Substitutions in a minibinder against an Anaerolineae glutaredoxin family protein

The target is a glutaredoxin family protein from Anaerolineae.

Target sequence: MTDSIILYASDYCSHSWAVKSFLAEYDVPVTIVNIDDDPQAREQLKAINRGYASVPTLVFPDGRQLTEPSIRQVRAELNLESPGLIDRALGFLGI

Starting binder sequence: GYSVDVYLDPDENRYYFTAVDEKGRVYNWMAPRAEGDSDEMDPAEVRRLLREFRRWLRDNFGLQ

All structures and binding effects described here come from computational prediction, not laboratory measurement.

The first mutant combines binder substitutions V20Y, E22K and N60R, and is predicted to boost affinity. Position 20, on strand 2, still packs against target Y12, where a ring may offer more surface than valine. Loop position 22 and helix position 60 make no stable target contact before or after. All three substitutions are kept, though their separate effects are unknown.

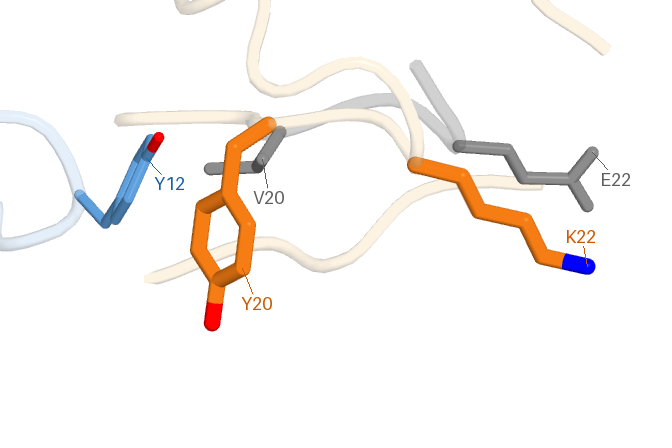
V20Y and E22K with target Y12; old side chains are gray, new ones orange and target residues blue. The close-ups each come from a single predicted structure, whose polar contacts are dashed; the text follows the consensus of the predictions, so the two can differ.

The D5T/R14K/N28F mutant is classed as strongly affinity-reducing in the prediction and is discarded. Beforehand, binder D5 on strand 1 hydrogen-bonds to target S14, binder R14 on strand 2 forms a salt bridge with target E25, and binder N28 on strand 3 lies against target W17. The mutant cannot be placed reliably, so disruption of these contacts is only an inference.

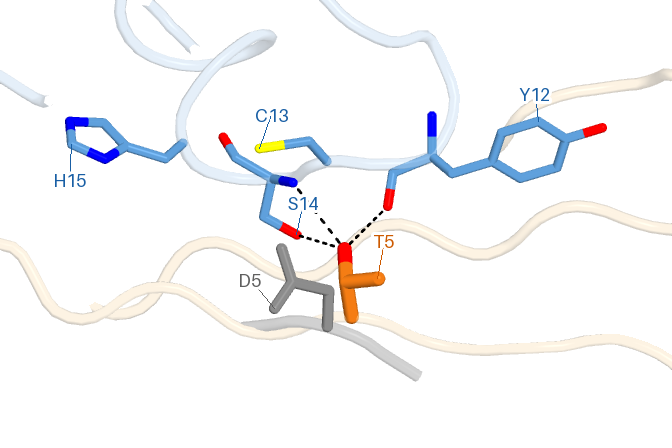
D5T with target Y12, C13, S14 and H15.

By the model's reckoning, D5I/G24W binds far more weakly than the best design so far, and it is dropped. No dependable complex emerges. Isoleucine cannot supply the side-chain hydrogen bonds of binder D5 to target S14, and tryptophan may crowd a strand 3 site where glycine only grazes target Y12.

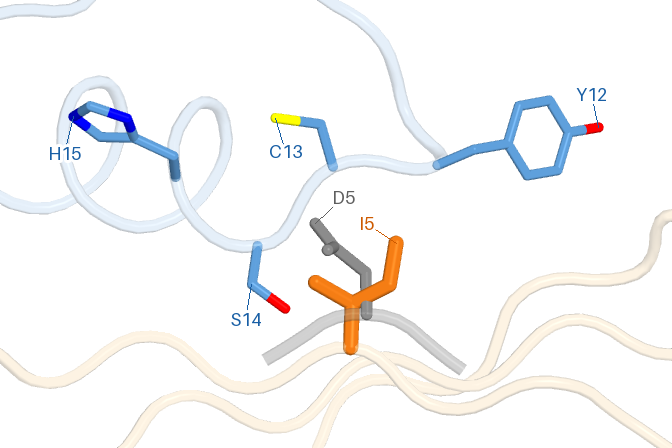
D5I with target Y12, C13, S14 and H15.

The loop substitutions D11Y and Q64N severely compromise predicted affinity and are not kept. Binder position 11 trades salt bridges with target R72 and R75 for a hydrogen bond and packing with R72 alone, while position 64 has no lasting contact. In this background, the new contacts may not repay the lost charge pairing.

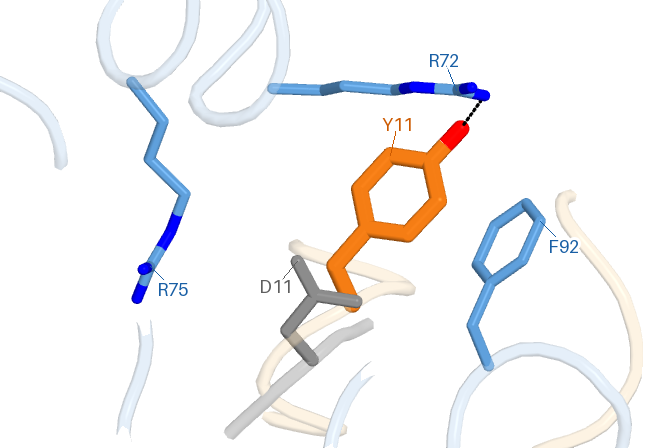
D11Y with target R72, R75 and F92.

D9K/R14Y is computed to be strongly affinity-reducing and is set aside, its binding mode unresolved. Binder D9 on strand 1 had rested against target I71. Lysine there may be repelled by the nearby target arginines, and tyrosine at binder position 14 cannot keep the salt bridge to target E25.

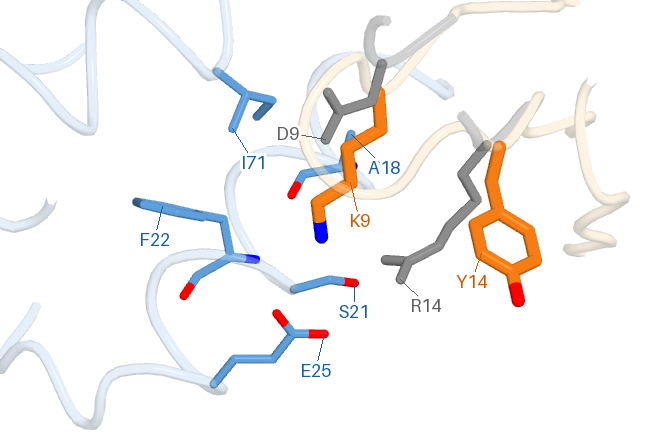
D9K and R14Y laid onto the earlier pose, with target A18, S21, F22, E25 and I71.

The model rates L8F/E12M a stronger binder than the best design so far, and both substitutions are carried forward. Binder loop position 12 exchanges a salt bridge with target R75 for packing against target F22, a plausible partner for flexible, nonpolar methionine. Binder D11 also loses its salt bridge to target R72. Position 8 on strand 1 makes no persistent target contact, but could contribute through the fold.

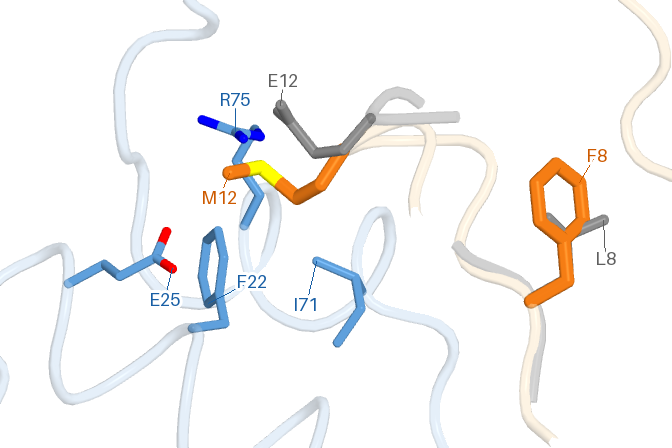
E12M and L8F with target F22, E25, I71 and R75.

Together, Y7V, M12Y and F17L sharply lower predicted affinity and are rejected. Binder Y7 on strand 1 had packed against target S14, H15 and A18, a surface valine is probably too small to cover. Binder M12 had contacted target F22, while binder F17 on strand 2 only brushed target W17. The new contacts cannot be assigned with confidence.

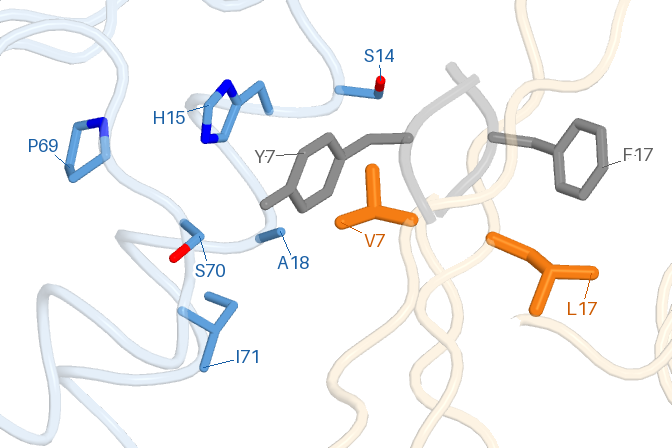
Y7V and F17L with target S14, H15, A18 and I71.

The prediction marks D9A/P10L/D11N as strongly affinity-reducing, and it is not retained. Binder A9 scarcely reaches target I71, and binder L10 loses proline's marginal contact with target R72. Binder N11 makes a hydrogen bond to target R75 in place of a salt bridge, and binder D39 loses its salt bridge to target R72. These losses apparently outweigh new packing between binder M12 and target I71.

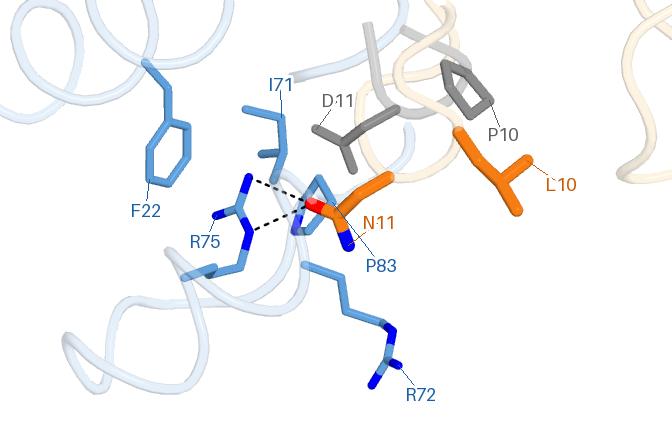
D11N and P10L with target F22, I71, R72 and R75.

As modelled, D9N/N28D/D59E binds much more weakly than the best design so far and is discarded. The binder sits differently: position 28, previously against target W17, now makes backbone hydrogen bonds with target Y12 and S14, while position 9 leaves target I71. Helix position 59 still lacks a stable contact. The added hydrogen bonds do not seem to compensate for the rearrangement.

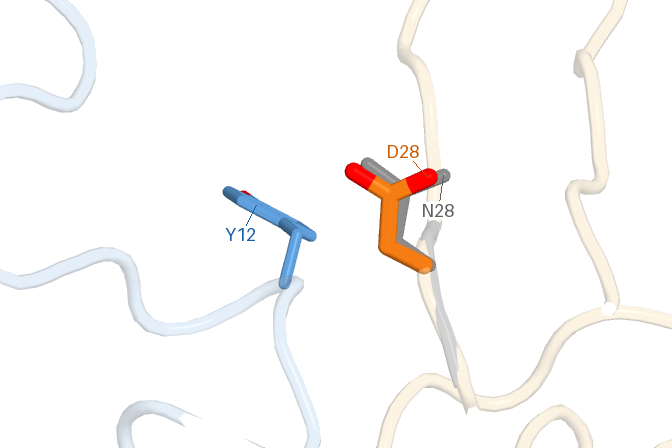
N28D with target Y12, the old binder laid onto the new pose.

The V6S/Y7Q pair greatly compromises expected affinity and is dropped, with no trustworthy placement. Both original binder residues make backbone hydrogen bonds to target S14. Serine favors strands less than valine and may loosen this arrangement, while glutamine removes the ring that packed against target H15 and A18.

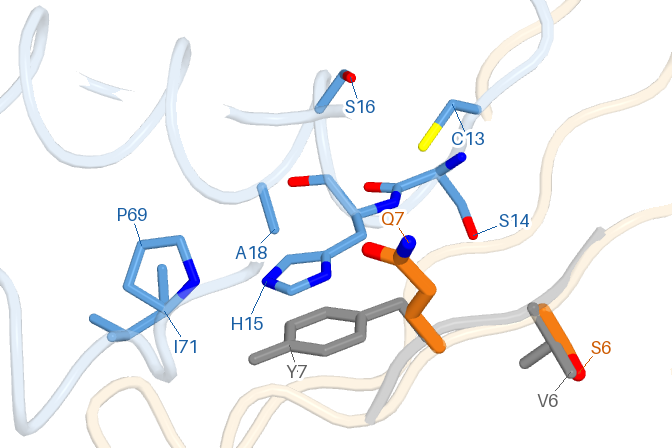
Y7Q and V6S laid onto the earlier pose, with target S14, H15, A18 and I71.

D11E/T18Q/M30L is also strongly affinity-reducing in the model and is not kept. Previously, binder D11 paired with target R75, binder T18 on strand 2 met target Y12 and S14, and binder M30 on strand 3 met target W17. Charge and polarity are broadly conserved, which suggests that side-chain length and shape matter, but the mutant complex is too uncertain to confirm this.

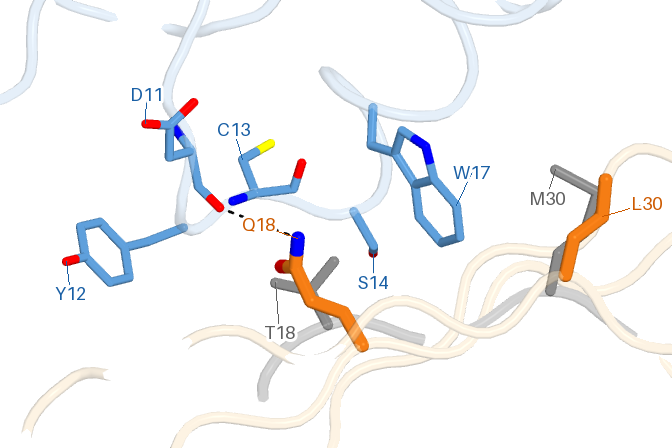
T18Q and M30L with target D11, Y12, S14 and W17.

The model judges V6M/Y7F/Y16H a far weaker binder than the best design so far, which stands. No reliable structure results. Methionine alters the strand bonded to target S14, phenylalanine removes the hydroxyl of binder Y7, and histidine shrinks the strand 2 ring that lay against target W17 and A18. Any of these could be responsible.

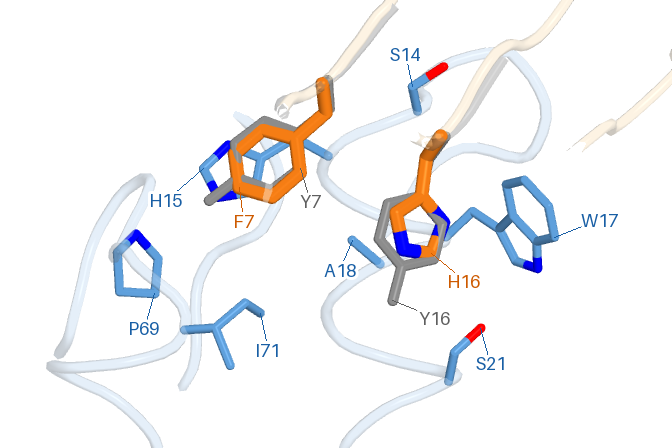
Y7F and Y16H with target S14, H15, W17 and A18.

Combining Y7A, M12L and D39P severely reduces predicted affinity, and the mutant is rejected. Its orientation is uncertain, but alanine removes the ring beside target H15, leucine reshapes the side chain facing target F22, and proline cannot keep the salt bridge from binder loop residue D39 to target R72.

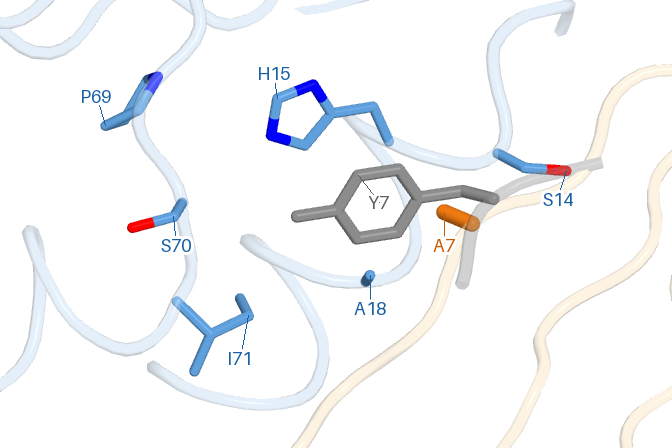
Y7A with target S14, H15, A18 and I71.

D5S/Y16F/Y20M is predicted to be strongly affinity-reducing and is set aside. Binder S5 still hydrogen-bonds to target S14, though without aspartate's packing, and binder F16 and M20 keep their predecessors' partners. The salt bridge from binder R14 to target E25 disappears, while binder D9 and M12 gain contacts with target I71. These modest changes do not readily explain so large a loss.

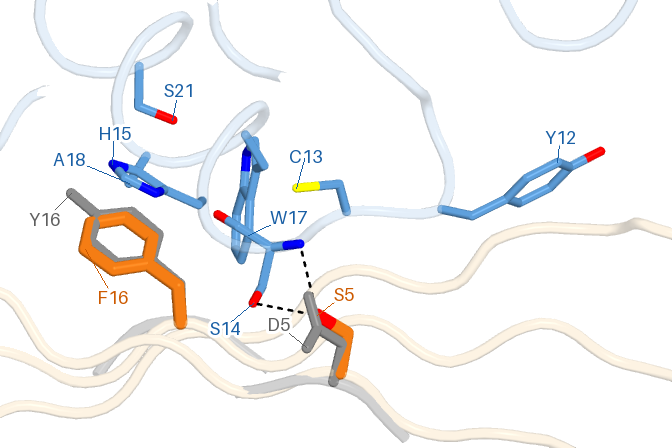
D5S and Y16F with target S14, H15, W17 and A18.

By the model's estimate, T18V/G24F/D39Q binds far less well than the best design so far, and it is discarded without a credible binding mode. Valine removes a hydroxyl beside target Y12 and S14, phenylalanine may crowd target Y12, and glutamine lacks the charge that paired with target R72.

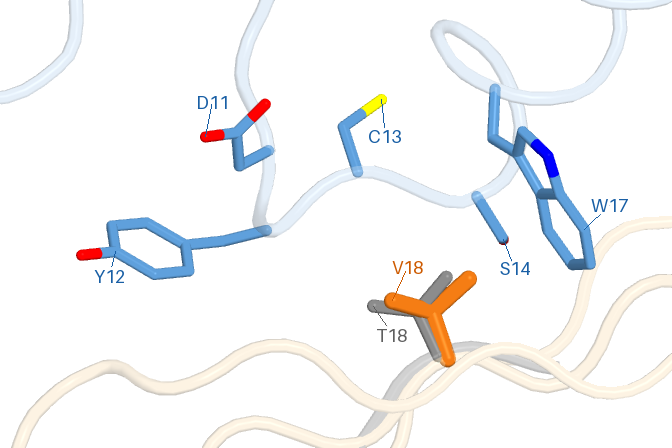
T18V laid onto the earlier pose, with target D11, Y12, S14 and W17.

N28L with D39N greatly weakens computed affinity and is dropped. Leucine replaces a polar side chain against target W17, and asparagine removes the salt bridge to target R72. With no well-defined complex, the loss cannot be traced to either.

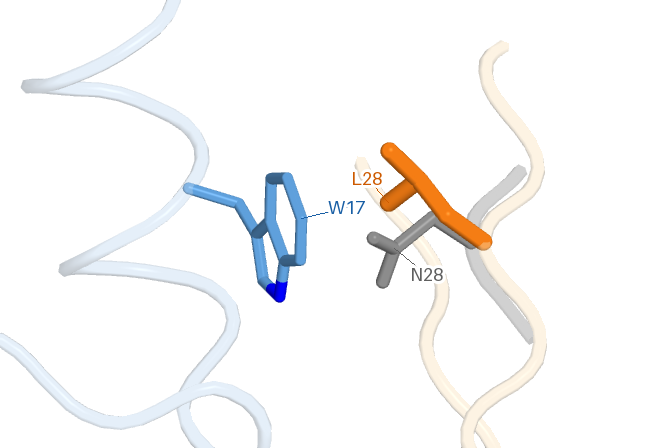
N28L with target W17.

D11Y/R33A/F61Y is predicted to be affinity-enhancing and is kept. Binder Y11 preserves packing against target I71, R72 and R75, with a hydrogen bond to R75 replacing the salt bridge. Target I71 gains a hydrogen bond from binder D9 to its backbone and packing from binder M12, while binder D39 loses its salt bridge. Loop position 33 and helix position 61 make no stable target contact. The contrast with D11Y/Q64N suggests that tyrosine's effect depends on context, perhaps the neighboring binder M12, although the accompanying substitutions also differ.

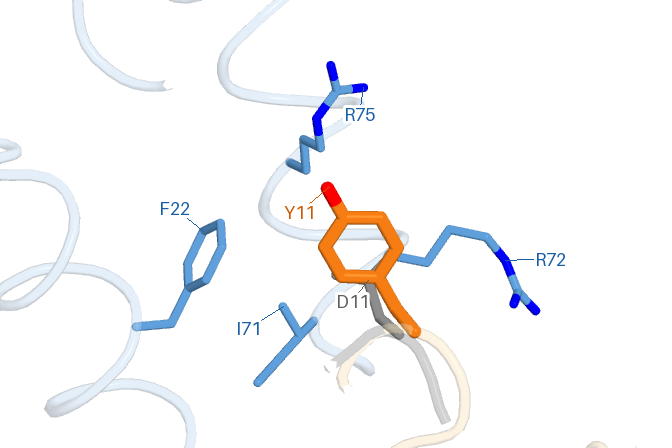
D11Y with target F22, I71, R72 and R75.

The best design overall carries L8F, D11Y, E12M, V20Y, E22K, R33A, N60R and F61Y. It has a confidently modelled interface and is predicted to bind far better than the starting design.

Final binder sequence: GYSVDVYFDPYMNRYYFTAYDKKGRVYNWMAPAAEGDSDEMDPAEVRRLLREFRRWLRDRYGLQ

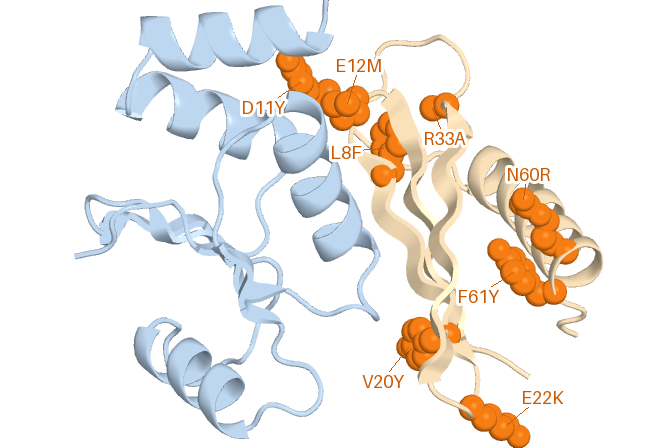
The final complex, with the target pale blue, the binder pale orange and side chains that differ from the start as orange spheres.

Because every mutant combines substitutions, the preferences of individual positions are inferred. The predictions favor a first strand hydrogen-bonded to target S14 through binder D5, V6 and Y7, with the tyrosine also covering target H15 and A18. They favor binder Y16, polar N28 and flexible M30 around target W17, and compact T18, aromatic Y20 and nonpolar V26 on the binder around target Y12. Binder R14 supplies a positive charge for target E25. Against target F22, I71, R72 and R75, the favored binder combination is a short hydrogen-bond acceptor at position 9, tyrosine at 11 and methionine at 12, even at the cost of salt bridges. The predictions disfavor combinations that replace binder D5, Y7, D9, R14, Y16, T18 or N28, even conservatively, remove the charge of binder D39, or put a bulky ring at binder G24.